A helical minibinder against a Bacteroidota SCP domain-containing protein

Target, an SCP domain-containing protein from Bacteroidota: MNRFLQACLCIFLFITSCEKNSEVQSENLQPTPASVGLNSELVLKLVNEKRSAGCNCGTTAMPPVAALKWNNLLAAAALAHSKDMDANNYFSHTSPDGRNAGDRITAAGYKWMAYGENIAAGQPTEQAVFDAWINSEGHCKNIMSAGFNELGAAKAGKYWTQEFGRQ

Starting binder, 88 residues: NEILDILLEILKSGIILQILEKIIKKMSKEERKKMAKILQKIIKRLEKILKKLENGEDQSETIKKIIKILQQIIAILYEALEELQQGQ

Predicted starting complex, target first:
């Protein structure tokens, strides 16, 4: 009896694993928004590993906080800002039209109750920009904030943007 | 070259950036404006040098390390520029 039941469980687990893999591949039939110029899974992983562990932001101890979820509207706002900085040769949280990050996130369709923005320029990889942000007190505090539950990010040219939010 | 490796590790550590951020926070609004203009000019000159090194025929290990160091310096200067522009 136990060997027969174990064989059935193994066959069942194998079938469900195959179906799950197929569902994952089928779920990739819906294209994501156009490339954000970075590895979004790596960016989210690096942020959530730090959020899970806690860290010091400068001299401020930041306890572990809940993981962020990726949000495509935040990513679209991030991409638009990085593209704007690249096209118009500026580096600022304030766009030439006077908009701040909250205005840009709203324009992308995100109805925020809280937001934050990190920008950087010149880092060659996701790991390099993440390390730079963690080593900056203000950027680190955005990454570690309990006030946010969503993240989107993008790179265009040399410019990196993270948009943090809560709806 | 050990000296270049040590310099790169210091630049990656964030210590230089943290010192710059503290200095900038003590600056007046007018001092920040003047420094931001100077820093933008410095960044553009360093970026031209970086491009020449990246496109050059000499790709020795020493040159590759200098490129990485210059990239880190430019990245730190962009972070300082961001801080200078806040509170204006």
């Amino acid at each position: 009896m136990n060997r027969f039941l174990q064989a059935c469980l193994c066959i069942f687990l194998f079938i469900t694993s195959c179906e799950k893999n197929s569902e994952v591949q089928s779920e990739n039939l819906q294209p994501t928004p156009a490339s954000v110029g970075l590895n979004s899974e790596l960016v989210l992983k690096l942020v959530n590993e730090k959020r899970s562990a806690g860290c010091n932001c400068g001299t401020t101890a930041m306890p572990p906080v809940a993981a962020l979820k990726w949000n495509n509207l935040l990513a679209a706002a991030a991409l638009a800002h990085s593209k704007d900085m690249d096209a118009n040769n500026y580096f600022s949280h304030t766009s030439p039209d006077g908009r701040n990050a909250g205005d840009r996130i709203t324009a992308a369709g995100y109805k925020w109750m809280a937001y934050g923005e990190n920008i950087a320029a010149g880092q060659p990889t996701e790991q390099a920009v993440f390390d730079a942000w963690i080593n900056s007190e203000g950027h680190c505090k955005n990454i570690m904030s309990a006030g946010f539950n969503e993240l989107g990010a993008a790179k265009a040219g040399k410019y990196w943007t993270q948009e943090f939010g809560r709806q | 070259n050990e000296i270049l490796d040590i310099l790169l590790e210091i630049l990656k550590s964030g210590i230089i950036l943290q010192i710059l951020e503290k200095i900038i926070k003590k600056m007046s609004k007018e001092e920040r404006k003047k420094m931001a203009k100077i820093l933008q000019k410095i960044i553009k000159r360093l970026e031209k040098i970086l491009k020449k090194l990246e496109n050059g025929e000499d790709q020795s290990e020493t040159i590759k390390k200098i490129i990485k160091i210059l990239q880190q310096i430019i990245a730190i200067l962009y972070e300082a520029l961001e801080e200078l522009q806040q509170g204006q």

The site on the target combined nonpolar residues (Phe91, Ile119, Ala121) with His93, His139, Lys158 and a largely polar stretch around Asn135, Ser136 and Glu137. Binder helix 4 lay across the nonpolar residues and the histidines, helix 2 faced the polar stretch, and helix 3 reached Lys158. All structures and binding outcomes described here were computed, and none was measured. Each variant was made from, and compared with, the best design so far, called the working design.

1. L17Q replaced a leucine on binder helix 2 that rested against target Ser136. The result was a large predicted gain, and the variant became the working design. Gln17 lay against target Ala132 and hydrogen-bonded to its backbone, while binder Glu21 picked up a bond to the backbone of target Glu137. An amide probably suited this spot because it could satisfy an exposed backbone group, which leucine cannot do.

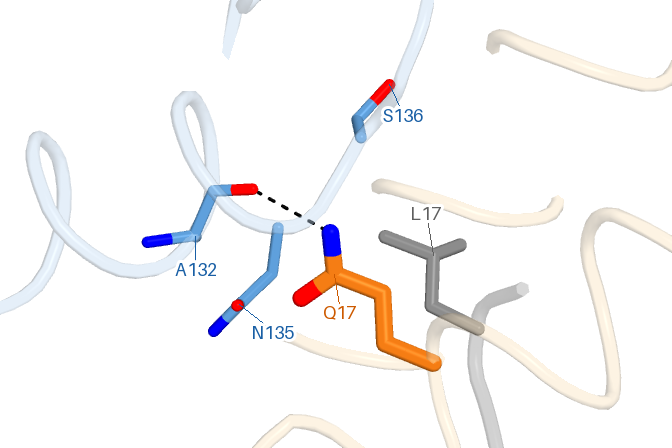
L17Q near Ala132, Asn135 and Ser136, with the old side chain in gray, the new one in orange and target residues in blue. These views use one predicted model apiece and draw its polar contacts as dashes; the discussion ignores those that don't recur across predictions.

2. E47I changed the helix 3 glutamate that formed a salt bridge with target Lys158. This variant scored far below the working design. Ile47 hardly reached the lysine, the binder shifted, and its Tyr78 lost a hydrogen bond to that same residue. The acid may have both paired with the lysine's charge and held it in place for the tyrosine.

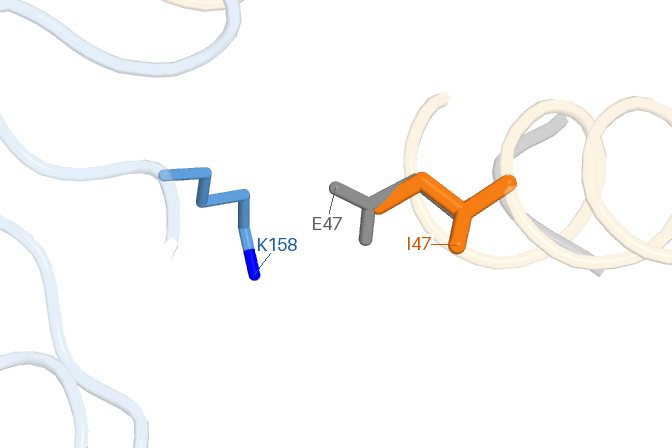
E47I beside target Lys158.

3. Q17T + E21H altered helix 2, where Gln17 bonded to the backbone of target Ala132, and Glu21 to target Ser136 and the Glu137 backbone. The pair was predicted to be strongly deleterious. The binder adopted a different pose, with Thr17 making no lasting contact and His21 only grazing Glu137. Threonine may have been too short and histidine a poor substitute for the acid, but their effects could not be separated.

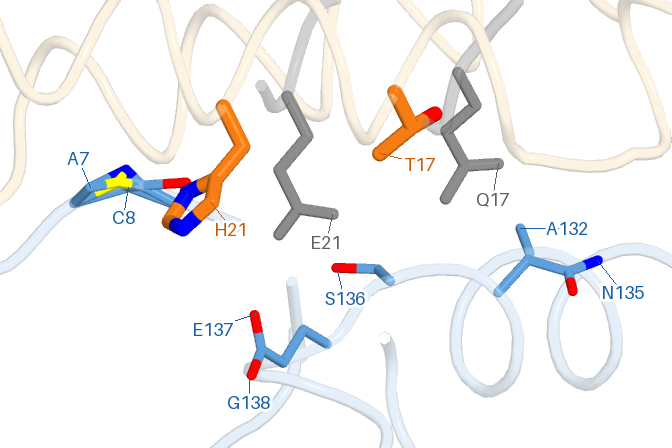
Q17T + E21H with target Ala132, Asn135, Ser136 and Glu137.

4. Y78A + E79D shortened neighbouring side chains on helix 4. Tyr78 had packed against target Phe91, Ala121 and Lys158 and hydrogen-bonded to the lysine, while Glu79 had bonded to target His139. A large predicted loss followed. The binder could not be placed reliably, so its new contacts were unknown. Removing the aromatic ring was a plausible cause, though the aspartate may have contributed.

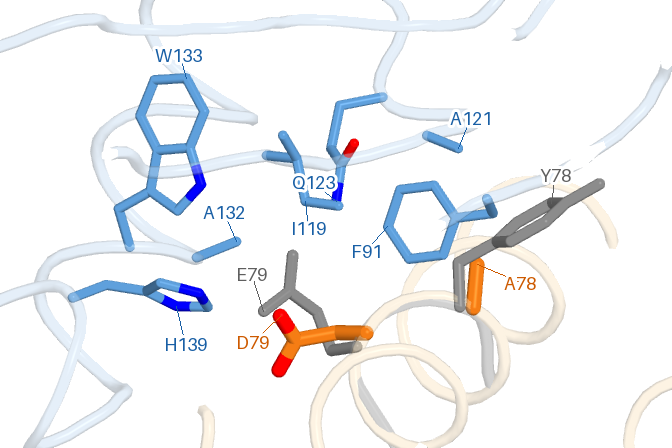
Y78A + E79D laid onto the earlier design's pose, near target Phe91, Ala121 and His139.

5. E82N exchanged a helix 4 glutamate that nestled among target Phe91, His93, Ile119 and His139, hydrogen-bonding to the histidines. The swap scored far below the working design. Asn82 still met Phe91 and His139 and added a bond to the Ile119 backbone, but lost His93. Binder Glu21 also gave up its bond to target Ser136 and sat near the like charge of Glu137. Lost charge at position 82, or these rearrangements, could have been responsible.

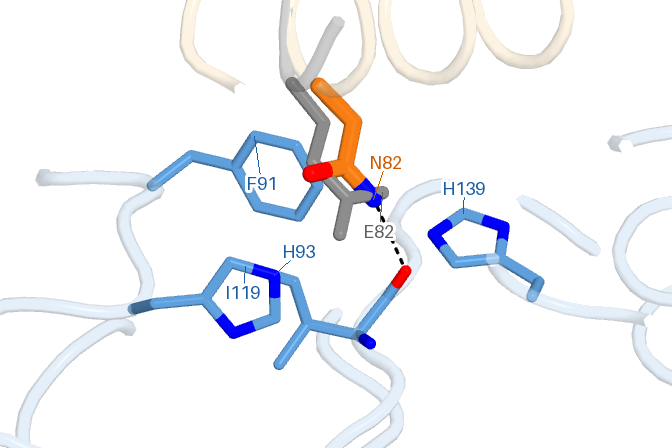
E82N among target Phe91, His93, Ile119 and His139.

6. E79H replaced the helix 4 glutamate that hydrogen-bonded to target His139. It was predicted to be beneficial and was carried forward. His79 only brushed target Ser136 and His139, but binder Gln18 gained a bond to the backbone of target Asn135. The histidine's own contacts did not explain the gain. Perhaps an acid here cost more to strip of water than its hydrogen bond repaid.

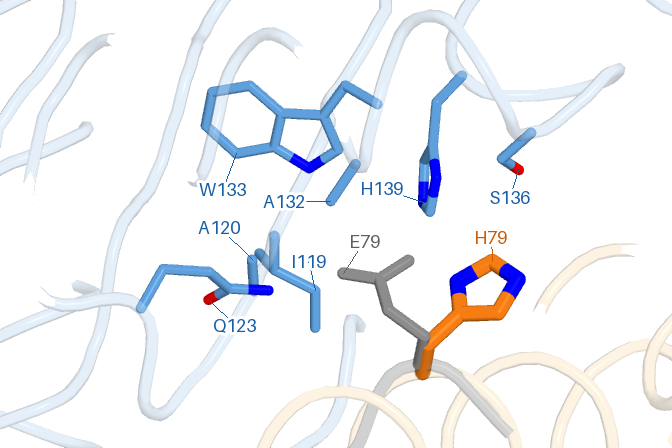
E79H with target Ala132, Trp133, Ser136 and His139.

7. H79N + L84A changed two helix 4 residues: His79, in light contact with target Ser136 and His139, and Leu84, which had no persistent partner on the target. The variant scored above the working design and took its place. Asn79 touched the same residues just as lightly, and Ala84 stayed off the target, but the binder shifted and its Gln85 bonded to the backbone of target Phe91. That bond may have helped, although neither swap could be credited alone.

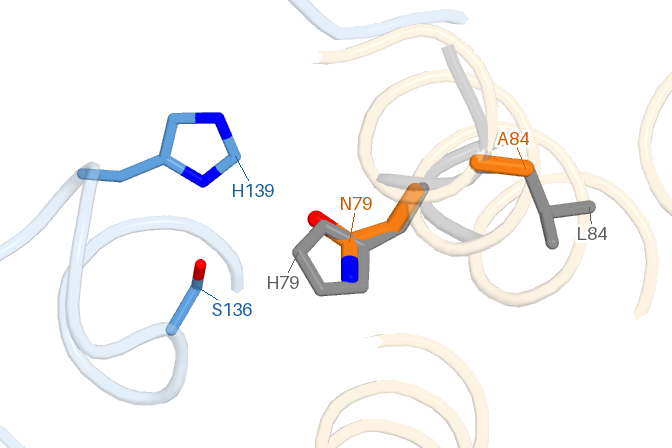
H79N + L84A with target Ser136 and His139.

8. I16V + R32Q altered residues on binder helices 2 and 3, neither in stable contact with the target. The pair was predicted to be neutral and was not kept. The pose moved, but Val16 and Gln32 likewise found no partner, which probably explained the lack of effect.

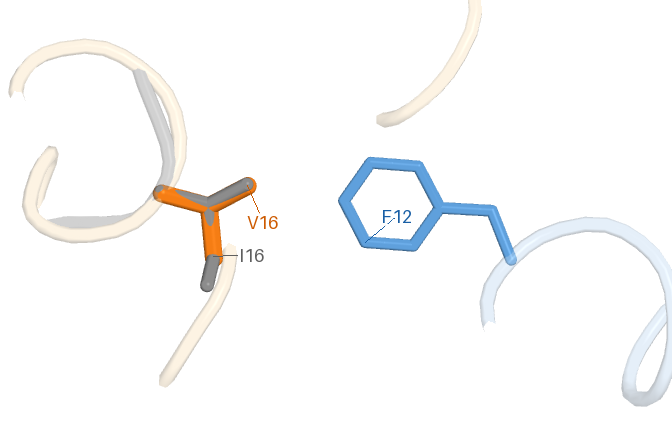
I16V near target Phe12, with the old binder laid onto the new pose.

9. E82D shortened the binder acid that lay against target Phe91 and Ile119 and bonded to His93 and His139. It scored about level with the working design, which retained Glu82. In a shifted pose, Asp82 lost Ile119 but kept Phe91 and the histidine bonds. Binder Glu21 gained a bond to the target's Glu137 backbone, and binder Asn79 to His139. Since the similarly sized asparagine had fared badly, charge appeared to matter more than length.

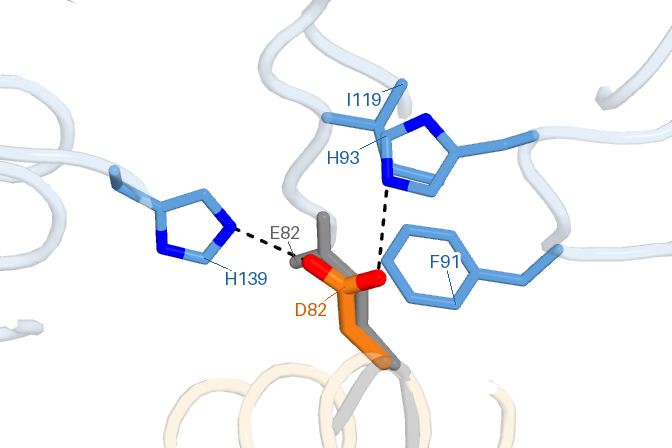
E82D among target Phe91, His93, Ile119 and His139, with the old binder laid onto the new pose.

10. Y78L put leucine in place of the binder tyrosine that contacted target Phe91, Ala121 and Lys158. The predicted loss was large. Leu78 retained Phe91 and Ala121 but neither touched nor bonded to the lysine. As the binder moved, its Ala75 left target Gln123 and its Gln85 lost the Phe91 backbone. Nonpolar character alone seemed insufficient without the tyrosine's reach and hydroxyl.

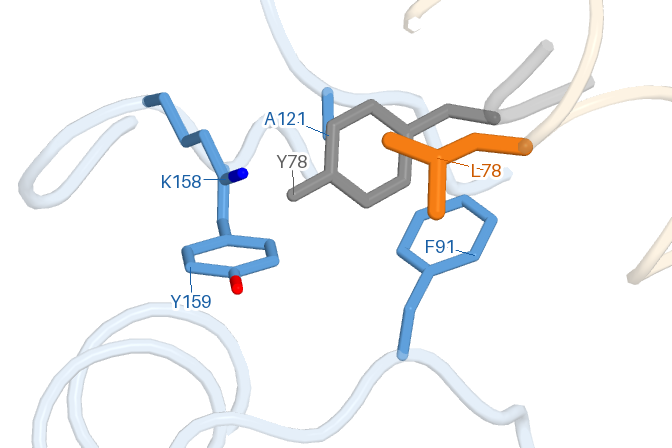
Y78L with target Phe91, Ala121, Lys158 and Tyr159.

11. A75F enlarged a helix 4 alanine that sat against target Gln123. This was predicted to be strongly deleterious. Phe75 touched target Ala120 and Ala132 as well as Gln123, but the pose shifted, binder Tyr78 no longer packed against Lys158, and binder Gln85 lost its backbone bond. The ring probably acted as a wedge, making contacts of its own at the expense of others along the helix.

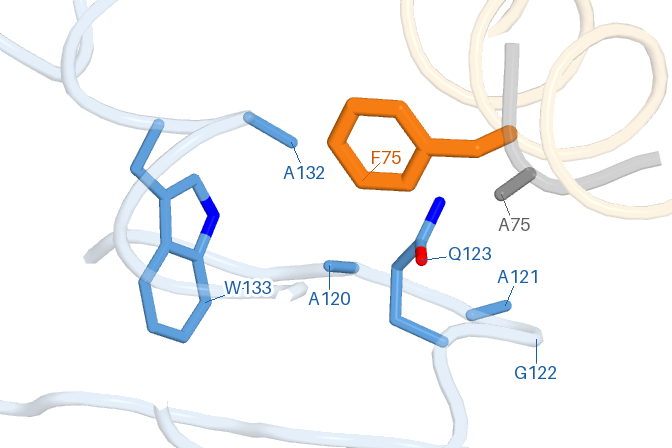
A75F near target Ala120, Gln123 and Ala132.

12. Q40R added a positive charge at a helix 3 position that had no regular contact with the target. The prediction was essentially unchanged, and Gln40 stayed. Despite some movement of the binder, Arg40 did not engage the target either, so its charge presumably had little to act on.

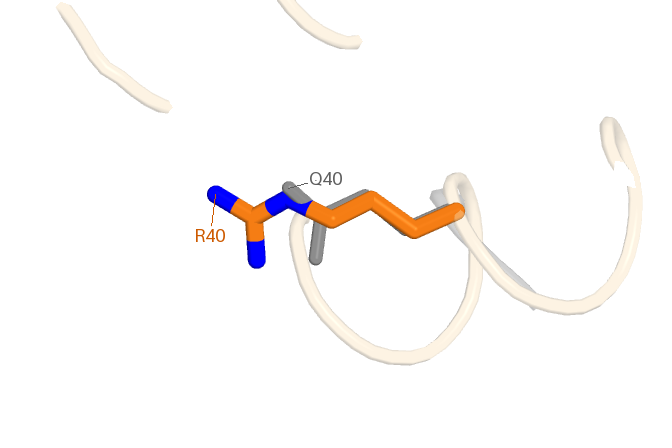
Q40R, with no target residue close enough to be drawn.

13. E82F placed an aromatic ring where the binder's glutamate bonded to target His93 and His139, beside Phe91 and Ile119. The variant fell far below the working design, and no dependable pose emerged. Phenylalanine offers neither the charge nor the hydrogen bonds of a carboxylate, and its bulk may also have fitted poorly.

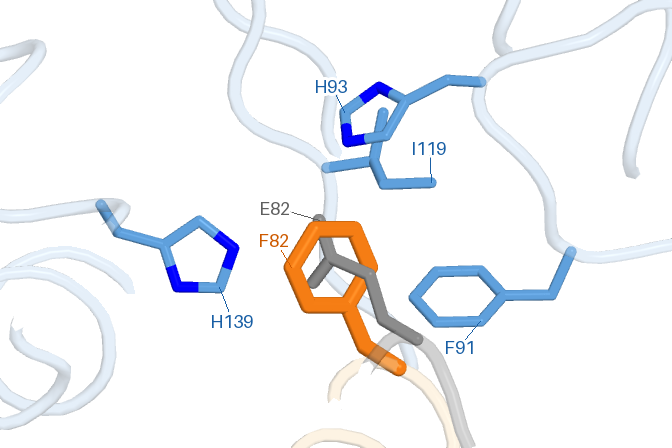
E82F with target Phe91, His93, Ile119 and His139.

14. Q17W replaced the helix 2 glutamine bonded to the backbone of target Ala132. It brought a large predicted loss. Trp17 leaned on target Ser136 instead, and in the shifted pose binder Glu21 lost its packing and hydrogen bond there. The large ring apparently sacrificed the backbone bond and displaced a neighbour as well.

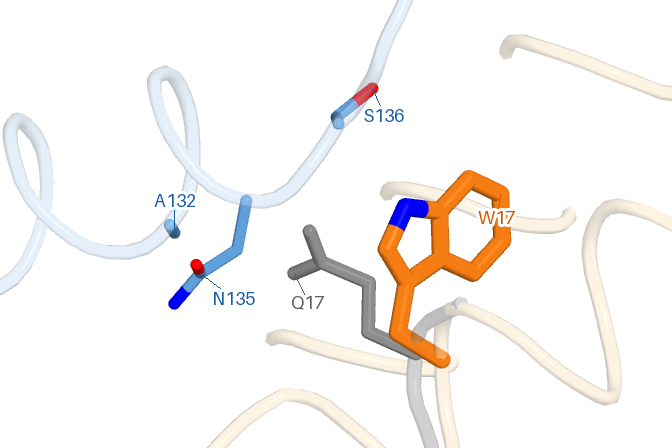
Q17W near target Ala132, Asn135 and Ser136.

15. Q71R changed a helix 4 glutamine that skimmed target Gly122 and Pro124. The swap was predicted to be neutral and was left out. The binder moved somewhat, and Arg71 made only glancing contact with Gly122. This position seemed too peripheral for either side chain to contribute much.

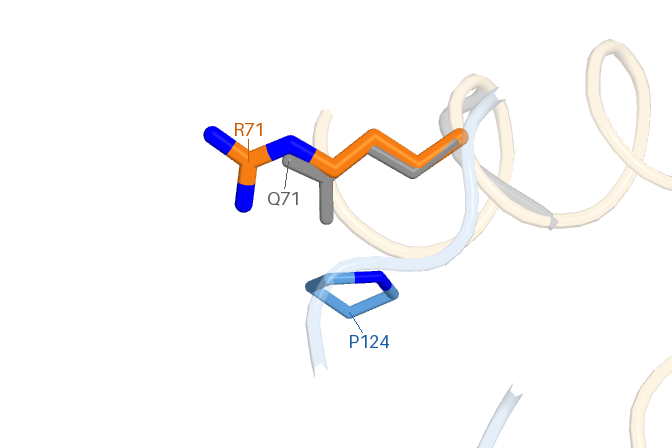
Q71R beside target Pro124.

16. E82Q substituted an amide of nearly the same shape for the binder acid bonded to target His93 and His139. It scored far below the working design. Gln82 still bonded to the histidines and lay against Phe91 and Ile119, although the pose shifted and binder Gln18 lost the backbone of target Asn135. Taken with the other swaps here, this pointed to a need for negative charge, perhaps because a carboxylate makes stronger bonds to histidine than an amide does.

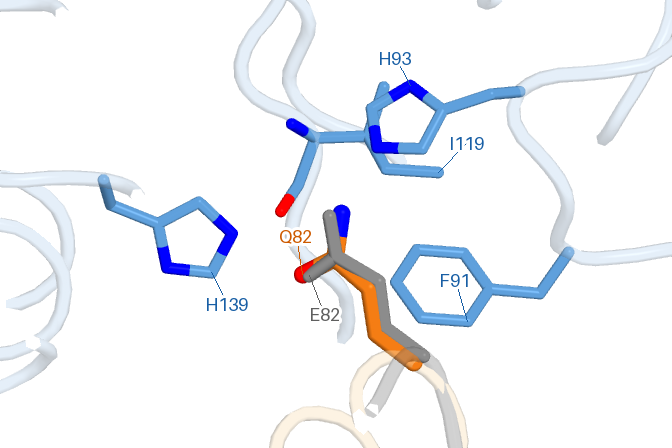
E82Q among target Phe91, His93, Ile119 and His139.

17. E21Y exchanged the helix 2 glutamate that touched and hydrogen-bonded to target Ser136. A large loss was predicted. Tyr21 lay against target Glu137 instead, the binder shifted, and the salt bridge from binder Lys25 to Glu137 disappeared. The ring likely disrupted a polar network that its packing could not replace.

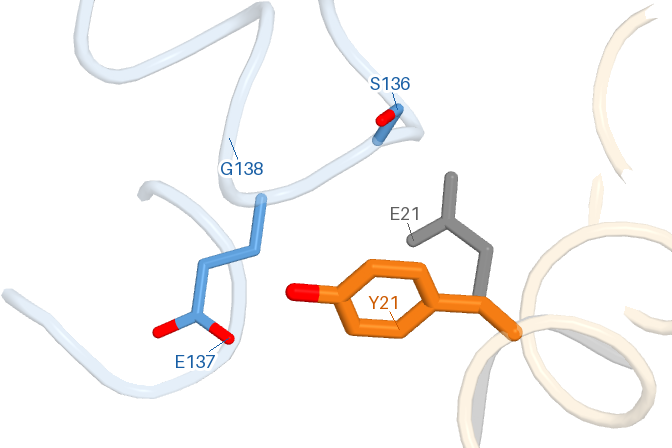
E21Y with target Ser136, Glu137 and Gly138.

18. Y78I introduced a branched aliphatic residue where the binder's tyrosine met target Phe91 and Ala121 and bonded to Lys158. It was predicted to be strongly deleterious, and the binder's placement was too uncertain to assign contacts. Like leucine, isoleucine lacks the ring and hydroxyl, and its branching near the backbone may also have suited the helix less well.

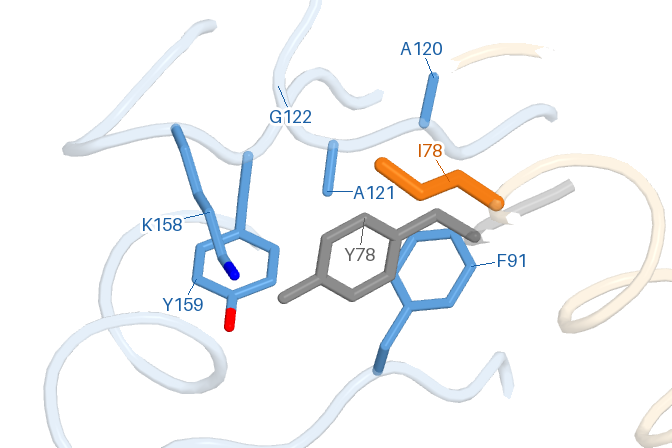
Y78I near target Phe91, Ala121, Lys158 and Tyr159.

The best design overall was variant 7, which carried L17Q + E79N + L84A relative to the start. It scored far above the starting binder, and its interface was predicted with confidence.

Final sequence: NEILDILLEILKSGIIQQILEKIIKKMSKEERKKMAKILQKIIKRLEKILKKLENGEDQSETIKKIIKILQQIIAILYNALEEAQQGQ

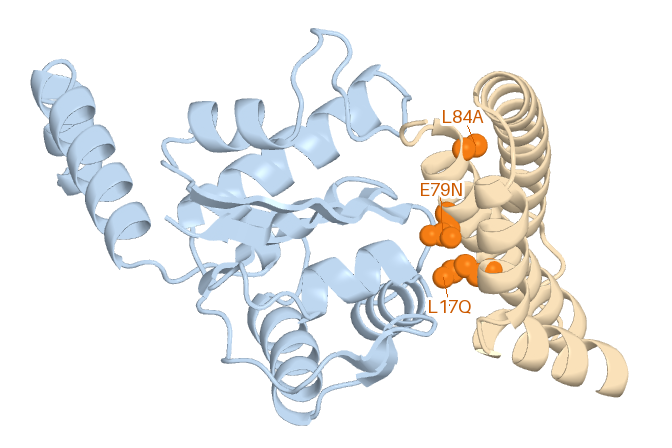
The final complex, with the target in pale blue, the binder in pale orange and the side chains that differ from the start as orange spheres.

Against this target, the predictions favored a binder anchored by helix 4. Position 78 was best served by tyrosine, spanning target Phe91, Ala121 and Lys158, and position 82 by an acid, glutamate or aspartate, facing target His93 and His139. A small residue suited position 75, and histidine or asparagine did better than glutamate at 79. Binder Leu81 and Gln85 also met target Phe91, though neither was varied.

On the other helices, the predictions favored Glu47 paired with target Lys158, Gln17 reaching the backbone of target Ala132, and Glu21 bonded to target Ser136 beside the binder's Lys25 salt bridge. They disfavored aromatic bulk at binder positions 17, 21 and 75, aliphatic replacements at 47 and 78, and uncharged residues at 82, even one that preserved the hydrogen bonds. The swaps tried at positions 16, 32, 40 and 71, outside the interface or at its rim, made little predicted difference.